User: The target is the ribonuclease E inhibitor RraB from Caulobacteraceae.

Target sequence: MSVFELNADVLAKLAASGADMISVRPVDFSVVFPDQEAAEAFAFLVRAKGFTTSIRRGDEDTASWDVTATLPLSPTCEAITIVELELEGMANPYGGQTDGWGFMRTMASSNQNT

Starting antibody Fv, numbered sequentially along each chain: VH: QVQLQESGPGLVKPSETLSLTCTVSGGLIGGFGVRWGWIRQPPGKGLEWIGSIRNRGRTYYNPSLKSRVTISVDTSKNQFSLKMNSMTAADTAVYYCARQDPGVIKTDPDIIVYYFAYWGQGTLVTVSS VL: QSALTQPPSVSGAPGQRVAISCTGSSANIGAGSYVHWYQQLPRTAPKLLIYGNSNRASGVPDRFSGSQSGTSASLVITGLQPEDEADYFCQSYDSSLKARVFGTGTKVTVL

Modelled complex:
């Protein structure tokens, strides 16, 4: 199953739950690296492309370094898939791998939830 | 609300392979930042972590079990699975699937902790001739 | 020998305070690994109570609290209620075993 098809499934389920799929919002992309130096090099590159980043170590063995790269975009399947593939390509030379994405849910209607 | 449900055979013969599936509802396996884990509990005993898997397939295994364990994910079915080879009577236990959620701790913001936030109801697996 | 040791049982009357210790080592809690706590009601799956030493999970009453000092952690239940009768497990990461490890478990009995 392609990355596009996987993302389409996730997004369809989010839309069915009533999430706002139109508004531009911060979308977080996770990219995992085997060492700190690789994570920092990747984070530097993606900041130059307009992402904000945070770098954290997993609470087990030091072989897992998580970079969260955040970019404001409308969460369409095409937009998310394009960004995910770009991040994968930038991460691969450093041994990195994308590990999914997410954003804070906002309901598609009304400011208030009843 | 996320719910997890284990499924698979309740009886396995010695030396055979256990195959279990966890079906996730009320949430998506493609969710950000989480891991999906397997834990077991022999009757009347404590809990043992078997292993975990990330959304894109990176795995973490208990070294005591790693040689005979495989965890996999099928995002299209919203499922993840456990395969454990060479079962023995010592492997008789209730097997739980769980979602591990990430947490950031204010006093140690460079670390992500992973804890078992949601658990399935468990399925008893007996290894007997 | 377990990486995280807990007393086998503790008891208290309704309204009293009980404390459950989780004794680790320099390979786990003493190395800075965080402690999580789970409640297991009879014949049910564990449920998360506390994560990251002291953070209560959603829906957990504030009479449950956690702390860590040195190589040990503690779960305290104040205002003990009959529904608190359960098994309680701590959980952390052990760098020597390279594994997530659970404590030996404590049965809380409400008198």

Every structure here is predicted and every binding outcome is inferred from those structures, with nothing measured.

What happens with VH F32Y, VH R54P and VL Y93G together?

Advisor: VH F32 lies against target D28, S30, W101 and G102, VH R54 forms salt bridges with target D66 and D99, and VL Y93 contacts target E60 and D61. Predicted binding is reduced, so the starting design remains the incumbent. VH Y32 gains a hydrogen bond to target D28, but the proline loses the salt bridges and the glycine makes no lasting contact. Those losses probably outweigh the gain, though no substitution is isolated.

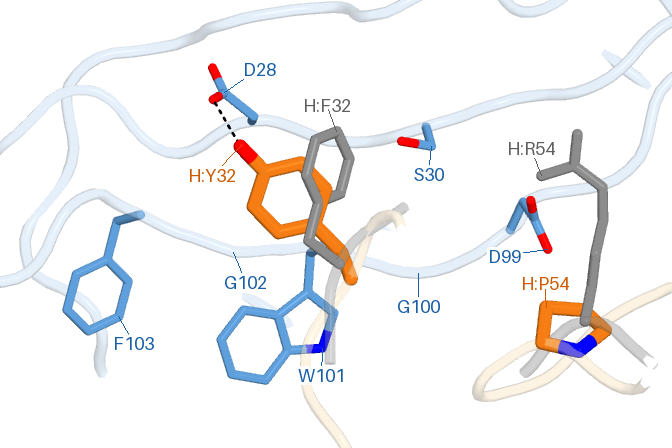
VH F32Y and R54P near target D28, S30, D99 and W101, with old side chains gray, new ones orange and target residues blue. Only one of the repeated predictions is pictured each time, with dashes for its possible hydrogen bonds; the discussion ignores those that don't recur across predictions.

User: What about VH R54L alone?

Advisor: This removes the arginine paired with target D66 and D99, and predicted binding is reduced. Leucine still touches D99, but the pose shifts and VH Y114 loses its hydrogen bond to target D66. This acidic patch appears to need a positive charge, which a hydrocarbon side chain cannot supply.

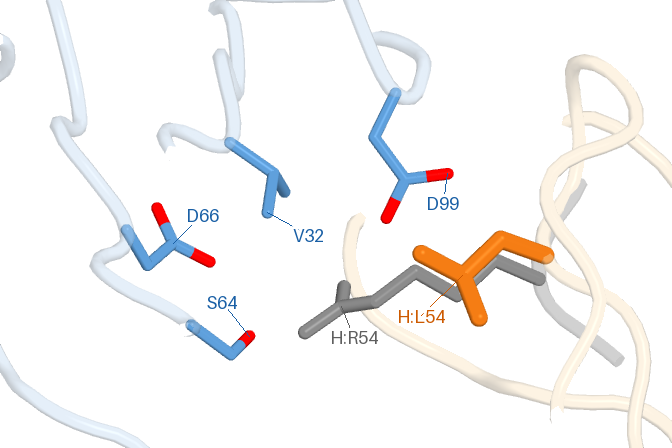
VH R54L beside target D66 and D99.

User: And VH I111L?

Advisor: VH I111, in CDR-H3, rests against target R57 and D59. Predicted binding is improved, and this variant becomes the incumbent. Leucine touches the same residues, so the contacts do not explain the gain; its different branching may simply fit better.

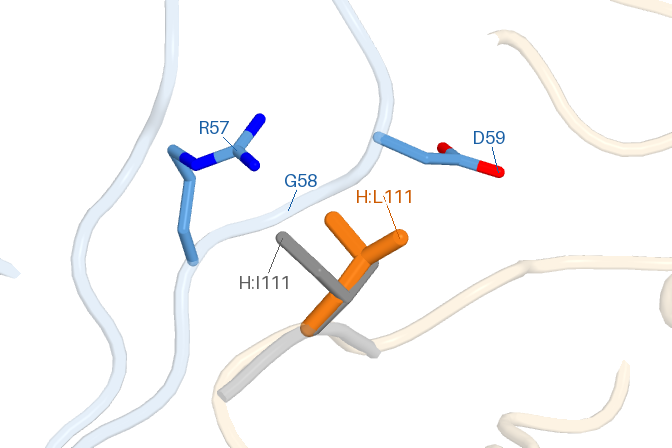
VH I111L beside target R57, G58 and D59.

User: How does VH R58I with VH V113I fare?

Advisor: VH R58, in CDR-H2, leans on target V32, while VH V113 only grazes target D59. The pair improves predicted binding and is carried forward. VH I58 contacts target V32 and Q97, and VH I113 sits more firmly on target D59, although VH L28 loses a contact with target L14. Isoleucine plausibly suits the nonpolar V32 better than arginine does, but either substitution could be responsible.

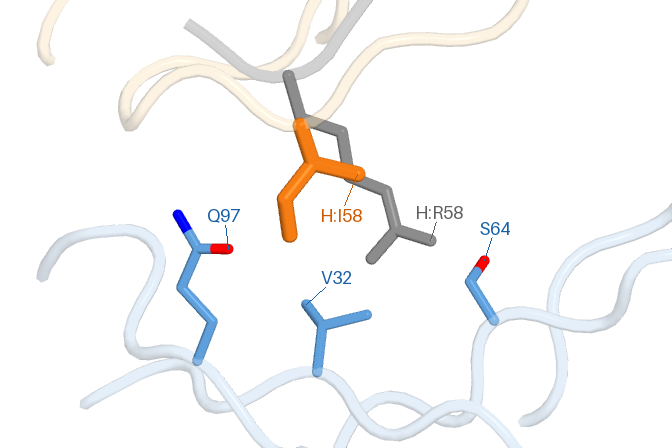
VH R58I near target V32, S64 and Q97.

User: What does VH I112V do?

Advisor: VH I112 touches target R56 and D66, and its backbone hydrogen-bonds to the backbone of target R57 and D59. Predicted binding is essentially unchanged, and the incumbent stays. Valine keeps the backbone bonds and the R56 contact but no longer reaches D66, suggesting that the backbone pairing matters more than the extra carbon.

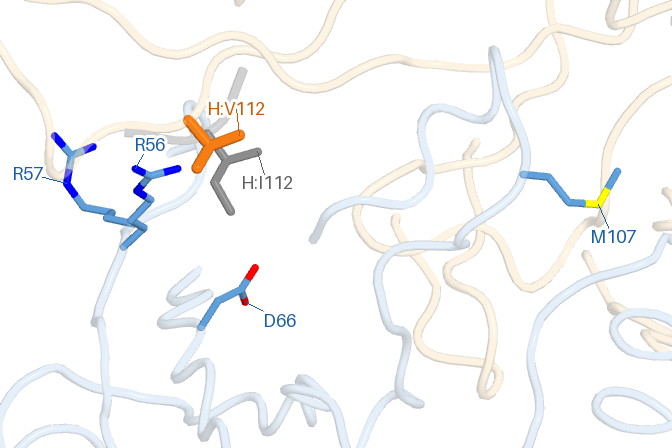
VH I112V near target R56, R57 and D66.

User: What about VH R35L plus VH Y60M?

Advisor: VH R35 forms a salt bridge with target E60, VH Y60 lies against that same glutamate, and each hydrogen-bonds to target S64. This variant has reduced predicted binding and is dropped. Leucine makes no stable contact, methionine keeps only the E60 contact, and VH R54 loses its bridge to target D66. Disruption of this polar network is the likely cause.

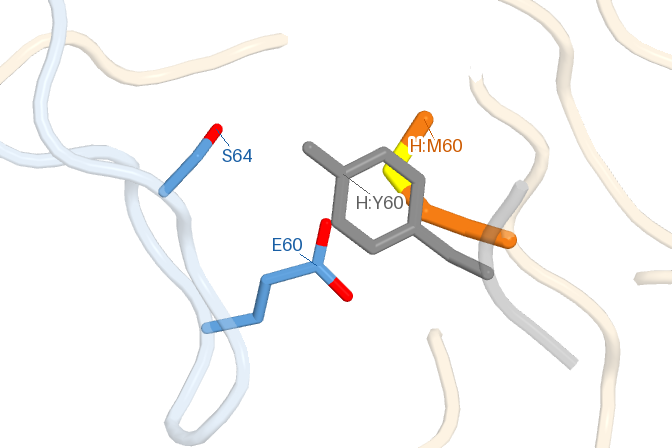
VH Y60M beside target E60 and S64.

User: And VH G31A, N55Q and K106P together?

Advisor: Of these, only VH N55 consistently meets the target, through a hydrogen bond from its backbone to target D99. Predicted binding is improved, and all three substitutions join the incumbent. The glutamine lies against D99 and bonds to that residue's backbone, while VH F32 gains contact with target G100. The alanine and proline make no lasting contacts but might stiffen their loops, so the credit cannot be assigned.

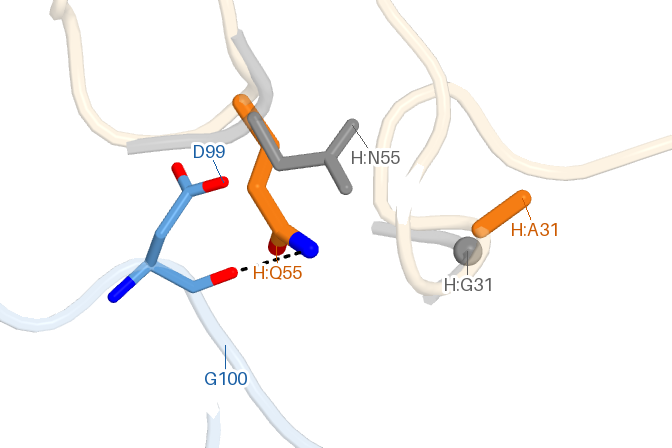
VH N55Q and G31A with target D99 and G100.

User: What follows from VH R54N with VL R100H?

Advisor: VH R54 pairs with target D66 and D99, and VL R100, in CDR-L3, pairs with target D59 and E60. Predicted binding is greatly reduced, and the incumbent stands. The complex cannot be modelled reliably, so the new contacts are unknown. Asparagine is neutral and histidine mostly so, which probably leaves these acidic patches poorly matched.

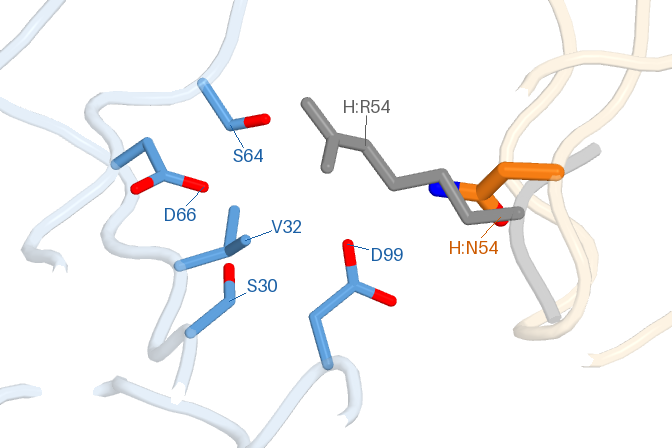
VH R54N with target S64, D66 and D99.

User: How about VL Y93P?

Advisor: VL Y93 rests on target E60 and D61 and hydrogen-bonds to the D61 backbone. The substitution leaves predicted binding about the same and is not kept. Proline loses that bond but contacts target D59 and E60, and VL R100 settles against E60. The tyrosine seems replaceable when other contacts compensate.

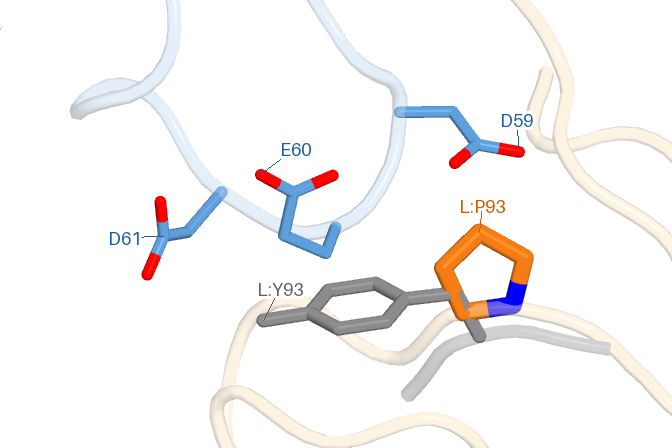
VL Y93P beside target D59, E60 and D61.

User: What happens with VH D110A, L111P and Y114L?

Advisor: In CDR-H3, VH D110 pairs backbone to backbone with target R57, VH L111 lies on target R57 and D59, and the backbone of VH Y114 bonds to D59. Predicted binding is sharply reduced, so none is retained. Those contacts give way to glancing ones or none, and VH P109 loses its backbone bond to target R56. Proline restricts the backbone and may distort its pairing with the target strand, though the other substitutions could contribute.

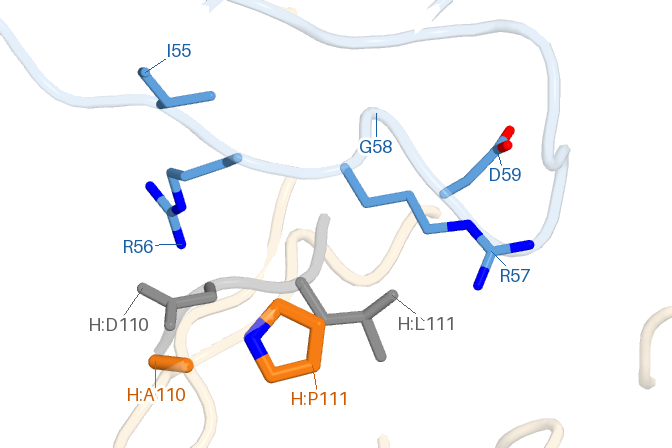
VH L111P and D110A near target R56, R57 and D59.

User: And VH Q55N, I58R and Y115F?

Advisor: VH Q55 engages target D99, VH I58 contacts target V32 and Q97, and VH Y115 has no regular target partner. A large reduction in predicted binding follows, leaving the incumbent in place. The restored asparagine and arginine only brush the target, phenylalanine adds no contact, and VH R56 loses its backbone bonds to target Q97 and D99. A loosened CDR-H2 is the likely reason, although an indirect effect of VH Y115F remains possible.

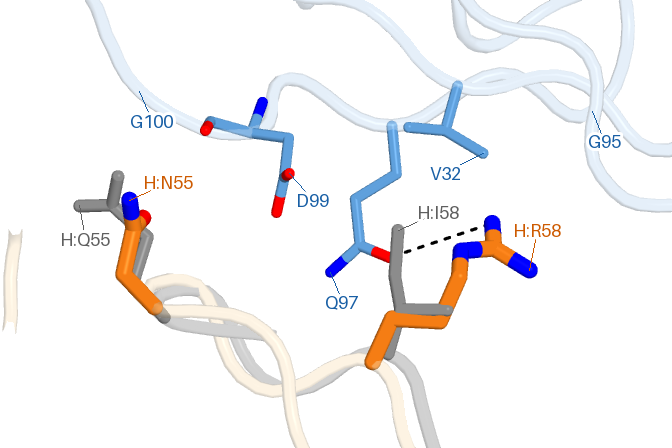
VH I58R and Q55N near target V32, Q97 and D99.

User: What about VH R56D, VH Y60T and VL R100G?

Advisor: VH R56 forms a salt bridge with target E84 and backbone bonds to target Q97 and D99. VH Y60 bonds to target S64, and VL R100 pairs with target D59 and E60. Here predicted binding is greatly reduced, and the variant is discarded. No dependable binding geometry emerges. Removing arginines and placing an aspartate near target acids plausibly spoils the charge match, but the individual effects cannot be separated.

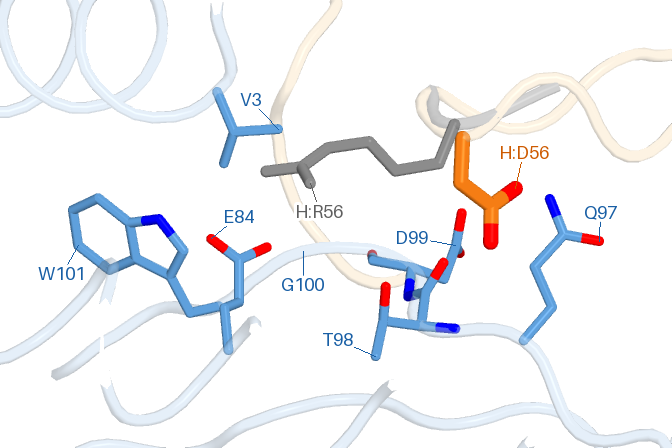
VH R56D, laid onto the incumbent's pose, with target E84, Q97 and D99.

User: What does VH D110L do alone?

Advisor: VH D110 hydrogen-bonds through its backbone to the backbone of target R57. With leucine, predicted binding is roughly unchanged, so the incumbent keeps aspartate. The bond survives, suggesting that this side chain matters little and that losing its charge is unlikely to explain the earlier variant containing VH D110A.

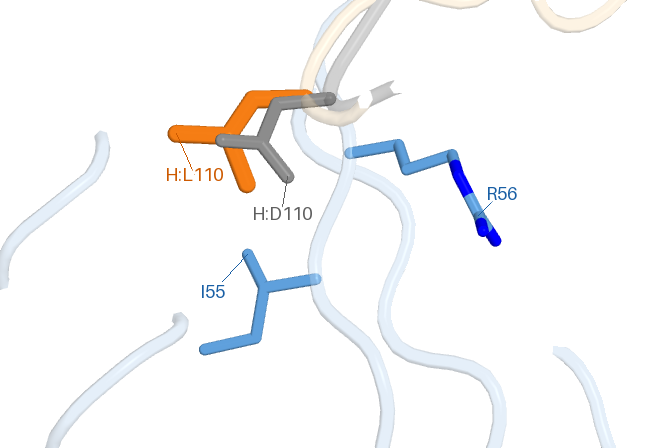
VH D110L beside target I55 and R56.

User: How do VH F32I, I58S and I112E fare?

Advisor: VH F32 covers target D28, S30 and G100 through G102, VH I58 touches target V32 and Q97, and VH I112 lies against target R56 and D66. Predicted binding is reduced, and the incumbent holds. VH I32 trades target G102 for F29, and VH S58 bonds to target Q97 but leaves V32. VH E112 keeps its backbone bonds while bringing a negative charge close to target D66. Repulsion and lost nonpolar contact may each contribute.

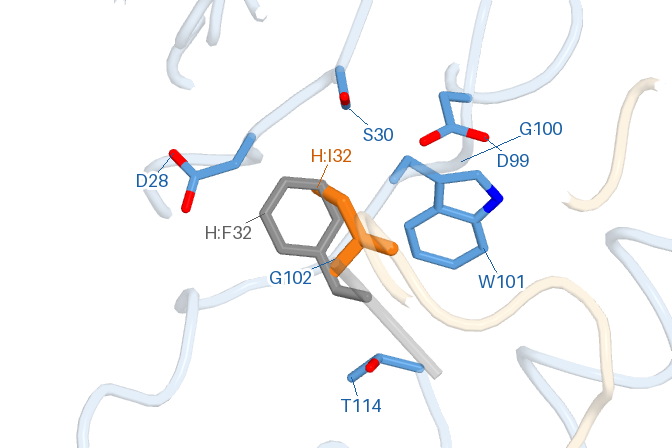
VH F32I near target D28, S30, G100 and W101.

User: Which design is best overall, and what does this target want from a binder?

Advisor: The best is the incumbent carrying VH G31A, N55Q, R58I, K106P, I111L and V113I. Its predicted binding is greatly improved over the start, and its interface is modelled with confidence.

Final design: VH: QVQLQESGPGLVKPSETLSLTCTVSGGLIGAFGVRWGWIRQPPGKGLEWIGSIRQRGITYYNPSLKSRVTISVDTSKNQFSLKMNSMTAADTAVYYCARQDPGVIPTDPDLIIYYFAYWGQGTLVTVSS VL: QSALTQPPSVSGAPGQRVAISCTGSSANIGAGSYVHWYQQLPRTAPKLLIYGNSNRASGVPDRFSGSQSGTSASLVITGLQPEDEADYFCQSYDSSLKARVFGTGTKVTVL

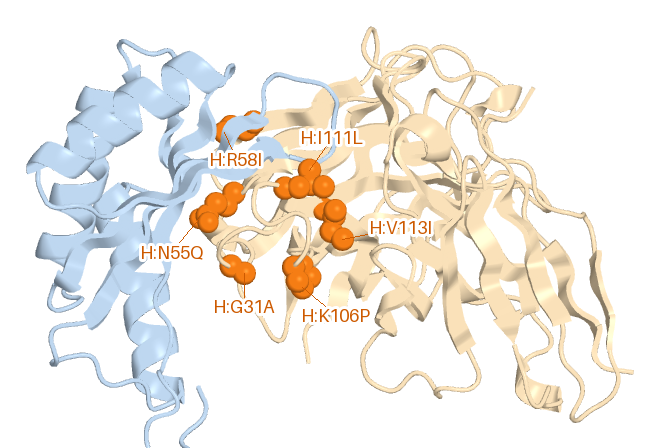
The whole final complex, with the target pale blue, the binder pale orange and side chains that differ from the start as orange spheres.

The predictions favor arginines facing the target's acids. The clearest case is VH R54 against target D66 and D99. Combined substitutions also support VH R35 against target E60, VH R56 against target E84, and VL R100 against target D59 and E60.

They also favor a CDR-H3 backbone paired with target R56 through D59, with leucine at VH 111 and isoleucine or valine at VH 112. With less certainty about each position, they prefer phenylalanine at VH 32 over target W101, glutamine at VH 55 beside target D99, isoleucine at VH 58 on target V32, and tyrosine at VH 60 bonding to target S64. Leucine is tolerated at VH 110, as is proline at VL 93.

The predictions argue against removing the salt-bridging arginines and, on the evidence of combined substitutions, against acidic side chains at VH 56 or 112 and proline at VH 111.